The target is an iron-binding, CDGSH-type zinc finger protein from Chlorophyta: MAMSLRASLARVAAQPARVGRRSVVSVQATGVINPSVKKDLDKVVDTIKADEIEGKKGVFCRCWRSAKFPYCDGKHAAHNKETGDNVGPLIIEKP

The starting binder is an antibody Fv: VH: QVQLVESGPALVKPTQTLTLTCSFSGFSLDGFEDGISWIRQPPGKALEWLALIFWFDGKDYSSSLKTRLTISKDTSKSQVVLTMTNMDPVDTATYYCARTRYDFDHDPFFLDLWGRGTLVTVSS VL: QPVLTQPPSASGTPGQRVTISCSGSSSSLDFYYISWYQQVPGTAPKLLIYGDNNRPSGVPDRFSGSKSATSASLAISGLQSEDEADYYCAAVDLSSPGSTVFGGGTKLTVL

Structure prediction before any mutation:
């Protein structure tokens, strides 16, 4: 049954209701952590040796949105603004 | 002393290729957080961003100029090089290199240290 | 890429507060961080504000930044004669990190 109808306002409060809707199409309702990276593989695994990191820091994606995966490209910021999330990169500092 | 210095000044003829070198000293670049951008400013006009290279070798270019631009780095010399092909009198400007930083706590890129600029004149 | 529109000029007298605006043309600024640069004539630009409202070390606290969905502002309180300069806003697109767009600049005159 269409929700109706009248209550388009409900989506407002209830937010998140269920339930509704997105609710279920809420933050947790997207269902996947990795929407787009190397989807032709059974599992995405990247191995980086410490001496391959140029400079004193390696900065790696934890948002699964980077166009330069596995390196961070800053796209976690757009993801966070869209969804209310708080994801940031993994930073590895070399000695 | 922390600084960036652009090569030049330069006088270039139309259709020729411009090559600019940014030499930096007094600081190191440590990967993604750090990069070098090139920005230009025609006389009496606004700033225009051209290109960026991160120290992990990621590169970005102005969408309108990307077919004319190449940016590269030489880590052993602390230098970044910009090449711009097919120069035209409208490309006459002061060219700056600047350090690009990324603040992972606040997520912006910004240009916190600028070179003095170098004048590039494209003679008609 | 947004077009950032700034007033071509602004003015104030010493001690006053001046605000310089930066508006996106037809675009929301929600997915952009705004930075502000000061350029004294004949010199290179200097960073004043990044990430909408963050001041780097060494920039006086009389400079402040703010942003709404459609515009950003640089405020200068306690205006001083050395604040006479050109001021540029810049937008950094969160979806295309590293790409920067500058506004047209505002010439600030201290009367």
């Amino acid at each position: 049954m269409a929700m109706s109808l009248r209550a388009s306002l409900a989506r407002v409060a209830a937010q998140p209701a269920r339930v509704g809707r997105r609710s279920v199409v809420s933050v947790q309702a997207t269902g996947v952590i990795n929407p787009s990276v190397k989807k032709d593989l059974d599992k995405v695994v990247d191995t980086i040796k410490a001496d391959e990191i140029e400079g004193k820091k390696g900065v790696f994606c934890r948002c699964w949105r980077s166009a330069k995966f596995p390196y961070c490209d800053g796209k976690h910021a757009a993801h966070n603004k869209e969804t209310g999330d708080n994801v940031g990169p993994l930073i590895i500092e070399k000695p | 002393q922390v600084q960036l210095v652009e090569s030049g000044p330069a006088l270039v003829k139309p259709t020729q290729t411009l090559t600019l070198t940014c030499s930096f000293s007094g600081f190191s670049l440590d990967g993604f957080e750090d990069g070098i951008s090139w920005i230009r400013q025609p006389p009496g006009k606004a700033l225009e961003w051209l290109a960026l290279i991160f120290w992990f070798d990621g590169k970005d270019y102005s969408s309108s100029l990307k077919t004319r631009l190449t940016i590269s780095k030489d880590t052993s010399k602390s230098q970044v090089v910009l090449t711009m092909t097919n120069m035209d009198p409208v490309d006459t400007a002061t060219y700056y290199c600047a350090r690009t930083r990324y603040d992972f706590d606040h997520d912006p890129f910004f240009l916190d240290l600028w070179g003095r600029g170098t004048l590039v004149t494209v003679s008609s | 890429q947004p077009v950032l529109t700034q007033p071509p000029s602004a003015s104030g007298t010493p001690g006053q507060r001046v605000t310089i605006s930066c508006s996106g043309s037809s675009s929301s600024l929600d997915f952009y961080y705004i930075s502000w640069y000061q350029q004294v004539p004949g010199t290179a630009p200097k960073l004043l504000i990044y990430g909408d409202n963050n001041r780097p070390s060494g920039v006086p606290d009389r400079f402040s930044g703010s942003k709404s969905a459609t515009s950003a502002s640089l405020a200068i309180s306690g205006l001083q004669s050395e604040d006479e300069a050109d001021y540029y806003c810049a937008a950094v697109d969160l979806s295309s990190p590293g790409s920067t767009v500058f506004g047209g600049g505002t010439k600030l005159t201290v009367l």

The site runs along target residues E52 to V59, a loop containing K68 and Y71 to G74, and a helix from K75 to E82, with I91 on a nearby strand. Binder residues are labelled heavy or light, numbered sequentially along each chain; unlabelled residues are the target's. All structures and outcomes here are computed predictions, untested by experiment. Each design modifies the best so far, called the parent sequence.

## Design 1

The changes are heavy F56Q/D60E, in CDR-H2. The starting binder has no reliable pose, so the old contacts are unknown. In silico, this looks like an upgrade, and both changes carry forward. Heavy Q56 rests against Y71, while heavy E60 finds no lasting partner. Their contributions cannot be separated here.

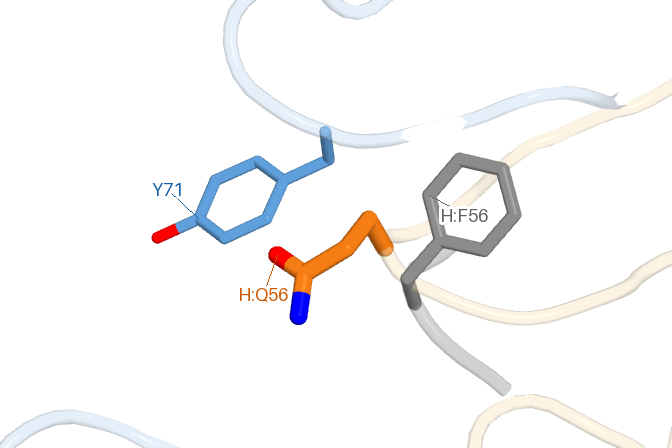
Heavy F56Q beside Y71, with the old side chain gray, the new orange and the target blue. Each close-up shows one of several predicted models, with close polar atoms joined by dashes; the text counts only contacts that most of the models share.

## Design 2

Heavy F32L/Y102G replaces two rings: heavy F32 lies against G58, V59 and Y71, and heavy Y102 covers G74 and hydrogen-bonds to H76. The predicted verdict is a large loss. No dependable pose remains, perhaps because leucine and glycine together offer too little packing surface.

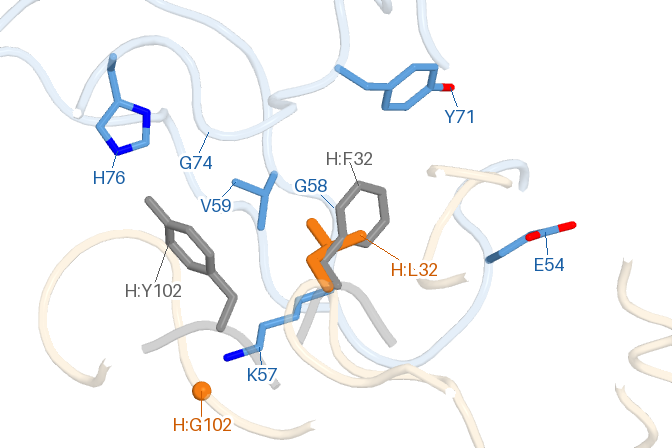
Heavy F32L/Y102G with V59, Y71, G74 and H76.

## Design 3

Consider heavy F54W with light F31G. The first phenylalanine contacts D73, the second K81 and E82. Predicted affinity falls sharply, and the binder cannot be placed reliably. Crowding at the target loop and lost packing on the helix are both plausible causes.

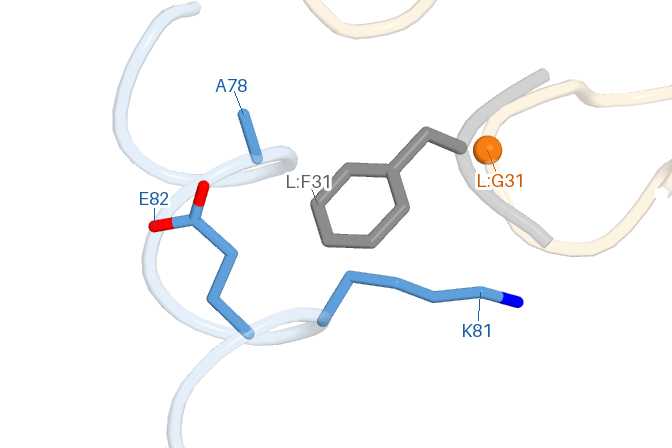
Light F31G with A78, K81 and E82.

## Design 4

Heavy Q56F joins light F31Y/L94V/S95D. Heavy Q56 meets Y71, light F31 meets K81 and E82, light L94 covers A77 and A78, and light S95 grazes K75 and A78. With these changes, modelled binding is greatly weakened. The pose becomes uncertain, possibly because loop and helix contacts are disturbed at once.

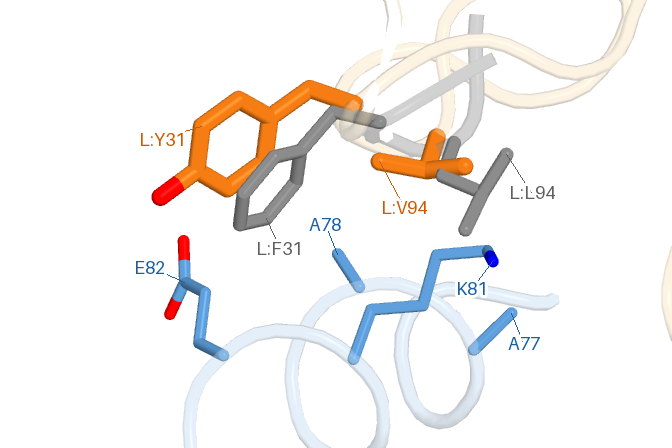
Light F31Y/L94V with A77, A78, K81 and E82.

## Design 5

Heavy F32K with light D30Y replaces the ring on G58, V59 and Y71 and an aspartate lying against K81. Predicted binding is worse than the parent sequence's, with no trustworthy pose. A charged lysine probably suits that largely nonpolar patch poorly, though the light change may contribute.

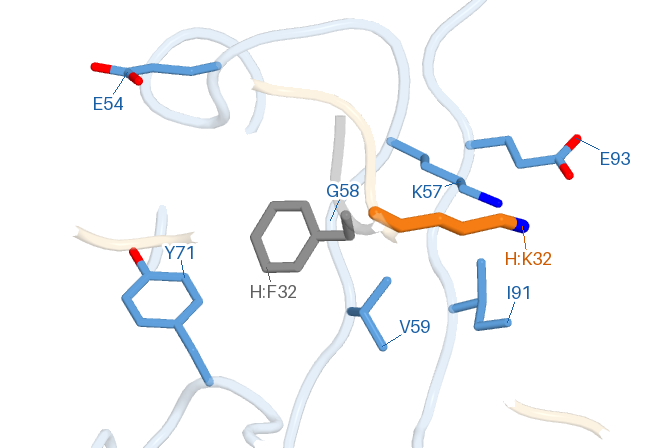
Heavy F32K with G58, V59 and Y71.

## Design 6

Heavy G31D/F54Y/D57H comes with light S95W. Heavy G31 has no stable contact, heavy F54 meets D73, heavy D57 hydrogen-bonds through its backbone to K68, and light S95 brushes K75 and A78. This binder is predicted to engage more tightly and becomes the parent sequence.

Light W95 spreads across R6, R65, K75, A78 and H79, plausibly because a broad indole can lie along side chains that serine hardly reaches. Heavy H57 meets Y71, heavy D31 grazes K56, and heavy Y54 grazes K68 and D73. Elsewhere, heavy E60 forms a salt bridge with K68, and heavy F32 trades G58 and Y71 for I91. No single change can claim the gain.

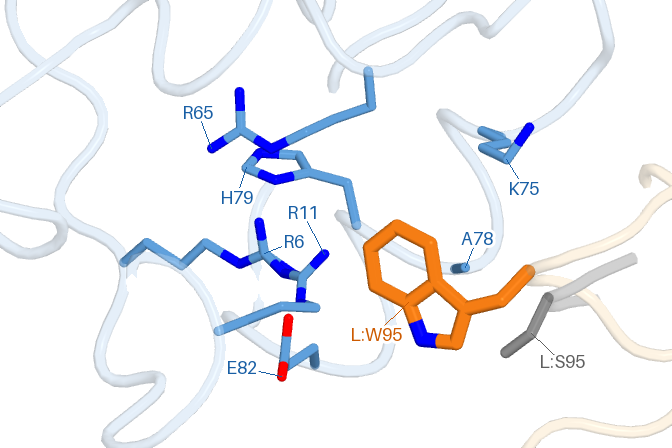
Light S95W with R6, R65, K75, A78 and H79.

## Design 7

Heavy F32R with light L94F alters the ring on K57, V59 and I91 and the leucine on A77 and A78. Computationally, this looks like a major downgrade. Light F94 keeps both alanines and adds K81, but heavy R32 only skims K57. Losing hydrophobic packing while bringing positive charge near a lysine is a likely cost.

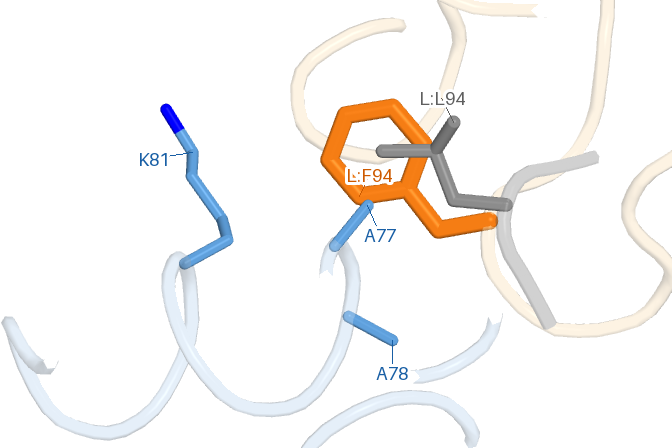
Light L94F with A77, A78 and K81.

## Design 8

Heavy H57E alone replaces the histidine resting on Y71. The computed verdict is neutral, so the parent sequence stays. The glutamate just reaches K68, the heavy E60 salt bridge disappears, and heavy D31 gains a hydrogen bond to the K56 backbone. These shifts may offset one another; the histidine seems dispensable.

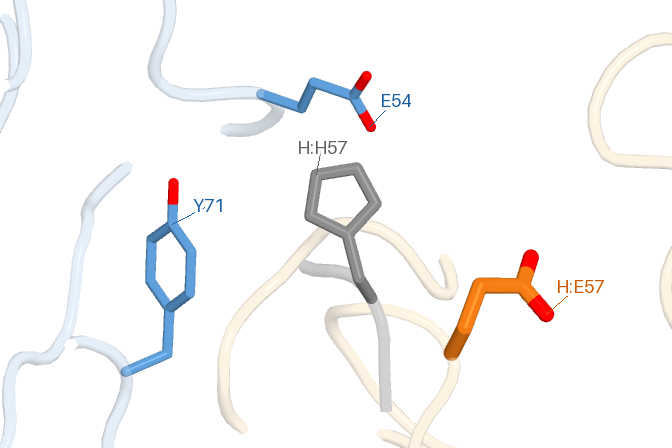
Heavy H57E with E54 and Y71.

## Design 9

Take light L94V/W95D, where leucine covers A77 and A78 and tryptophan spans R6, R65, K75, A78 and H79. Expected affinity is lowered. Valine retains the alanines and reaches K81, whereas aspartate gives up the broad packing and sits near E82. Lost surface and repulsion between the acids could both matter.

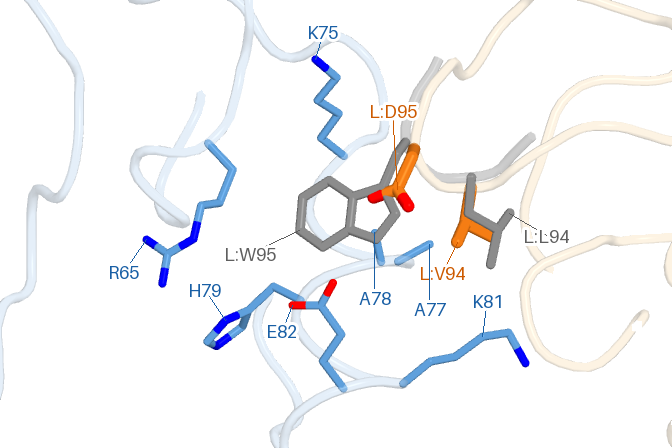
Light L94V/W95D with K75, A77, A78 and E82.

## Design 10

The changes are heavy D31E/Y54F/H57Y/K59R. Heavy H57 rests on Y71; the others make glancing contacts, heavy D31 with K56, heavy Y54 with K68 and D73, and heavy K59 with K68. Predicted binding is on par with the parent sequence, which is retained. Heavy E31 forms a salt bridge with K56 and heavy Y57 contacts K68 and Y71, but heavy E60 loses its bridge, suggesting an even trade.

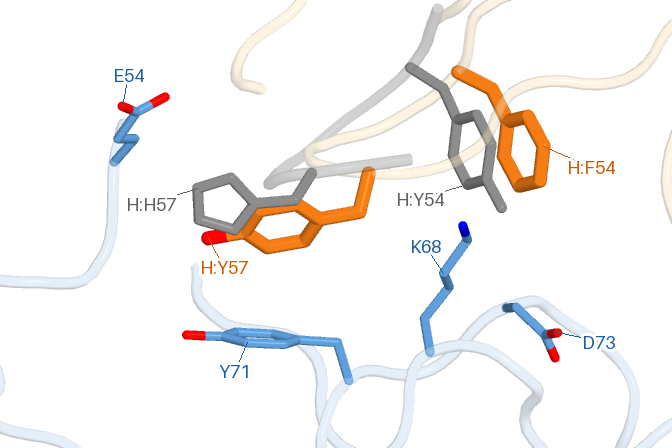
Heavy Y54F/H57Y with K68, Y71 and D73.

## Design 11

Heavy E60D shortens the acid paired with K68, restoring the starting residue. This binder is modelled to hold the target more tightly, and the change is kept. The salt bridge survives, heavy Y54 settles against D73, and heavy Q56 gains packing and a hydrogen bond to the E54 backbone. The shorter side chain may let CDR-H2 seat better.

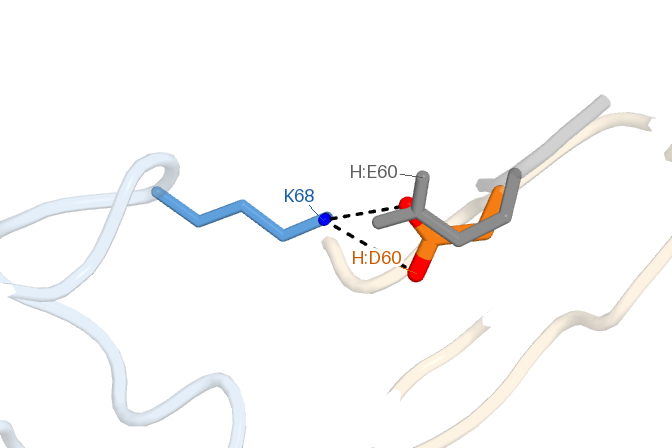
Heavy E60D with K68.

## Design 12

Heavy W55R/G58R introduces two arginines. The tryptophan lies on V59 and C72 and hydrogen-bonds to the C72 backbone; the glycine brushes K68. Predicted binding is severely weakened, and no clear pose emerges. Losing the indole, or adding bulk and positive charge near K68, could explain it.

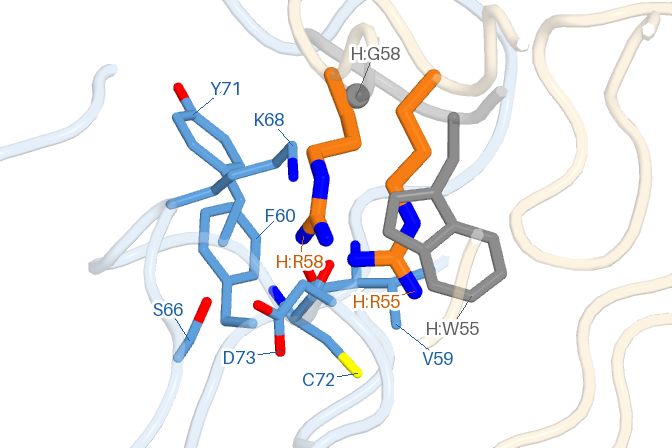
Heavy W55R/G58R with V59, K68 and C72.

## Design 13

Heavy W55F/F109H changes that same tryptophan on V59 and C72, plus a CDR-H3 ring grazing D73. Computed binding is worse than the parent sequence's. Heavy F55 lies on E54 and G55 instead, heavy H109 has no consistent partner, and heavy Q56 leaves Y71. A smaller ring may not fill the tryptophan's place, although neither change is isolated.

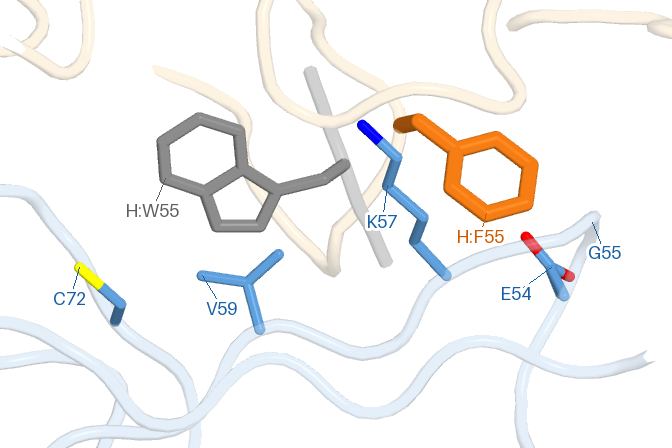
Heavy W55F with E54, G55, V59 and C72.

## Design 14

Heavy F32M/Y102W replaces the phenylalanine on K57, V59 and I91 and the tyrosine on G74 and H76. This binder is expected to engage less tightly. Methionine keeps the same partners, while heavy W102 covers C72, D73 and G74, and heavy W55 loses C72. The larger ring may compete with its neighbour, or flexible methionine may pack less well.

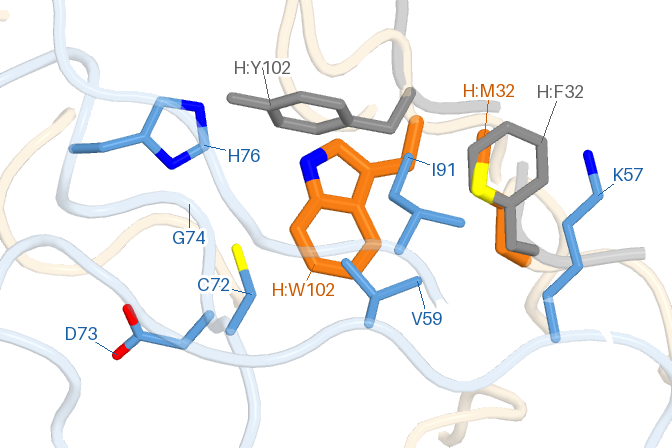
Heavy F32M/Y102W with V59, C72, G74, H76 and I91.

## Design 15

Heavy Y54W/Q56F/H57D accompanies light W95S. Heavy Y54 meets K68 and D73, heavy H57 meets Y71, and light W95 covers K75 and A78. Heavy Q56 contacts I53, E54 and Y71 and hydrogen-bonds to the E54 and K57 backbones.

In silico, this is a steep downgrade. The pose shifts: heavy W54 keeps D73, heavy F56 lies on K68 and Y71, and heavy D57 and light S95 make only faint contact. Phenylalanine cannot supply glutamine's hydrogen bonds, probably one of several costs.

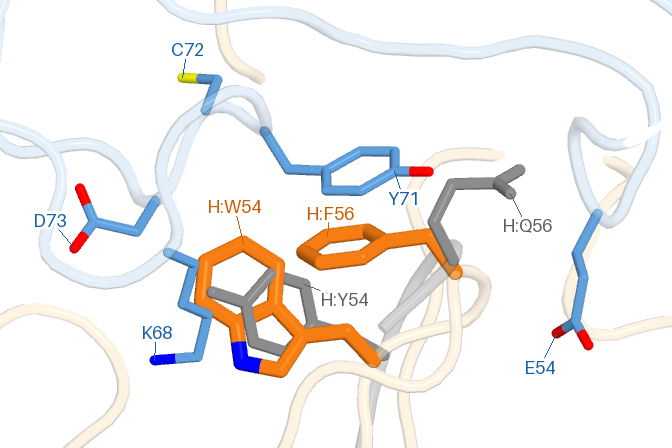
Heavy Y54W/Q56F with E54, K68, Y71 and D73.

## Design 16

Heavy W55Q joins light D30E/F31S/P97W. Heavy W55 sits on V59 and C72, the light D30 backbone hydrogen-bonds to K81, light F31 covers A78, K81 and E82, and light P97 fits against G74 and K75. The predicted verdict is a large loss, without a credible pose. Removing two interface rings while putting a bulky one in proline's place may spoil the fit.

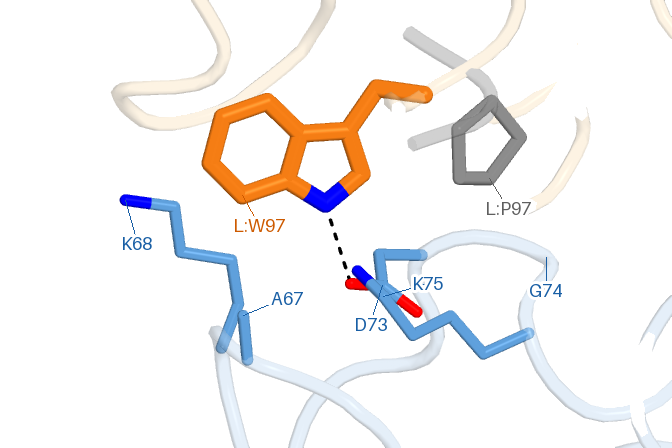
Light P97W with D73, G74 and K75.

## Design 17

Consider heavy Y54W/H57Y/G58V with light L94T. Heavy Y54 contacts K68 and D73, heavy H57 contacts Y71, heavy G58 skims K68, and light L94 covers A77 and A78. Modelled affinity drops greatly. Threonine keeps the alanines, but heavy W54 retains only D73, heavy W55 loses C72, and heavy Q56 loses its bond to E54. Extra bulk may unseat CDR-H2.

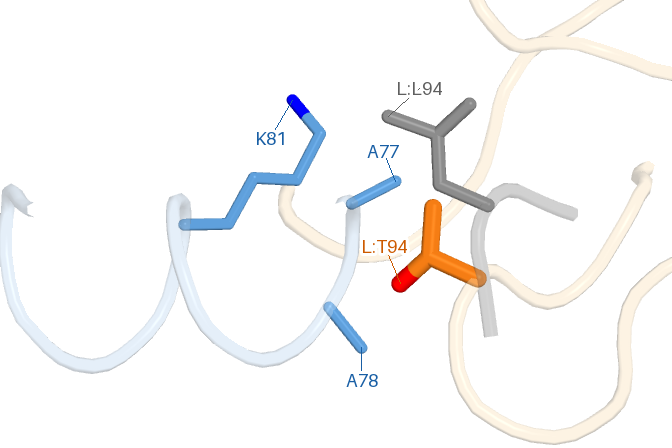
Light L94T with A77, A78 and K81.

## Design 18

Heavy Y102F/P108V alters CDR-H3. The tyrosine lies on G74 and H76, hydrogen-bonding to the latter; the proline has no persistent target contact. With these changes, predicted binding improves, and both are kept.

Heavy F102 retains only G74, and heavy V108 also lacks a steady partner, so the local contacts do not explain the gain. Rearrangement elsewhere might: heavy F32 takes over C72, while heavy W55 leaves it, gaining I53 and a hydrogen bond to the E54 backbone.

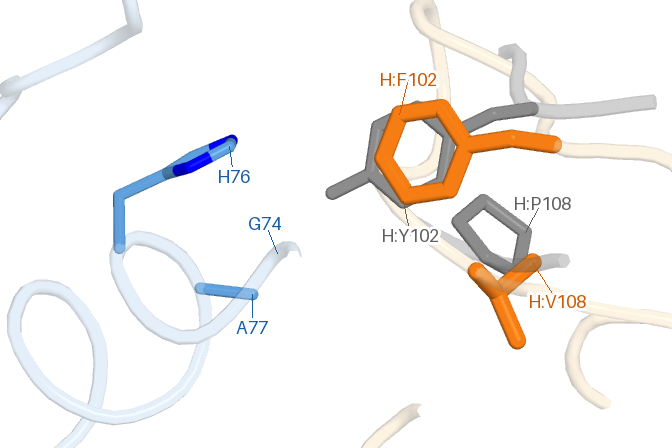
Heavy Y102F/P108V with G74, H76 and A77.

## What the predictions favor

Design 18 is the best overall, with a confidently modelled interface and far better predicted binding than the start. It carries heavy G31D/F54Y/F56Q/D57H/Y102F/P108V and light S95W: VH: QVQLVESGPALVKPTQTLTLTCSFSGFSLDDFEDGISWIRQPPGKALEWLALIYWQHGKDYSSSLKTRLTISKDTSKSQVVLTMTNMDPVDTATYYCARTRFDFDHDVFFLDLWGRGTLVTVSS VL: QPVLTQPPSASGTPGQRVTISCSGSSSSLDFYYISWYQQVPGTAPKLLIYGDNNRPSGVPDRFSGSKSATSASLAISGLQSEDEADYYCAAVDLWSPGSTVFGGGTKLTVL

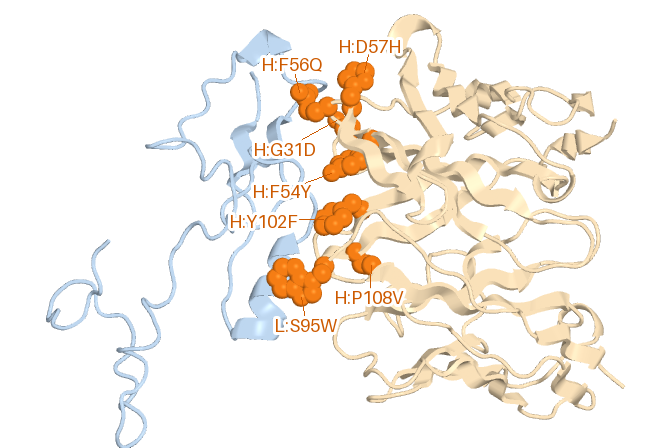
The final complex, with the target pale blue, the binder pale orange and side chains differing from the start as orange spheres.

The predictions favor aromatic packing around V59 and the Y71 to G74 loop: phenylalanine at heavy 32, tryptophan at heavy 55, and a single ring at heavy 102, whose hydroxyl appears unnecessary. Heavy F104, never varied, covers V59 and I91. Polar contacts flank these rings, with glutamine at heavy 56 bonding to the backbone around E54, and aspartate, preferred over glutamate, at heavy 60 pairing with K68. Along the helix, the favored surface is hydrophobic: light F31, light L94 and light W95, with light P97 beside G74.

Heavy 57 is comparatively tolerant. The predictions disfavor positive charge at heavy 32, tryptophan at heavy 54 or 102, phenylalanine at heavy 56, bulk at heavy 58, an acid at light 95 near E82, and replacing heavy W55 or light F31. Each of those warnings comes from combined changes, so it remains an inference about the individual position.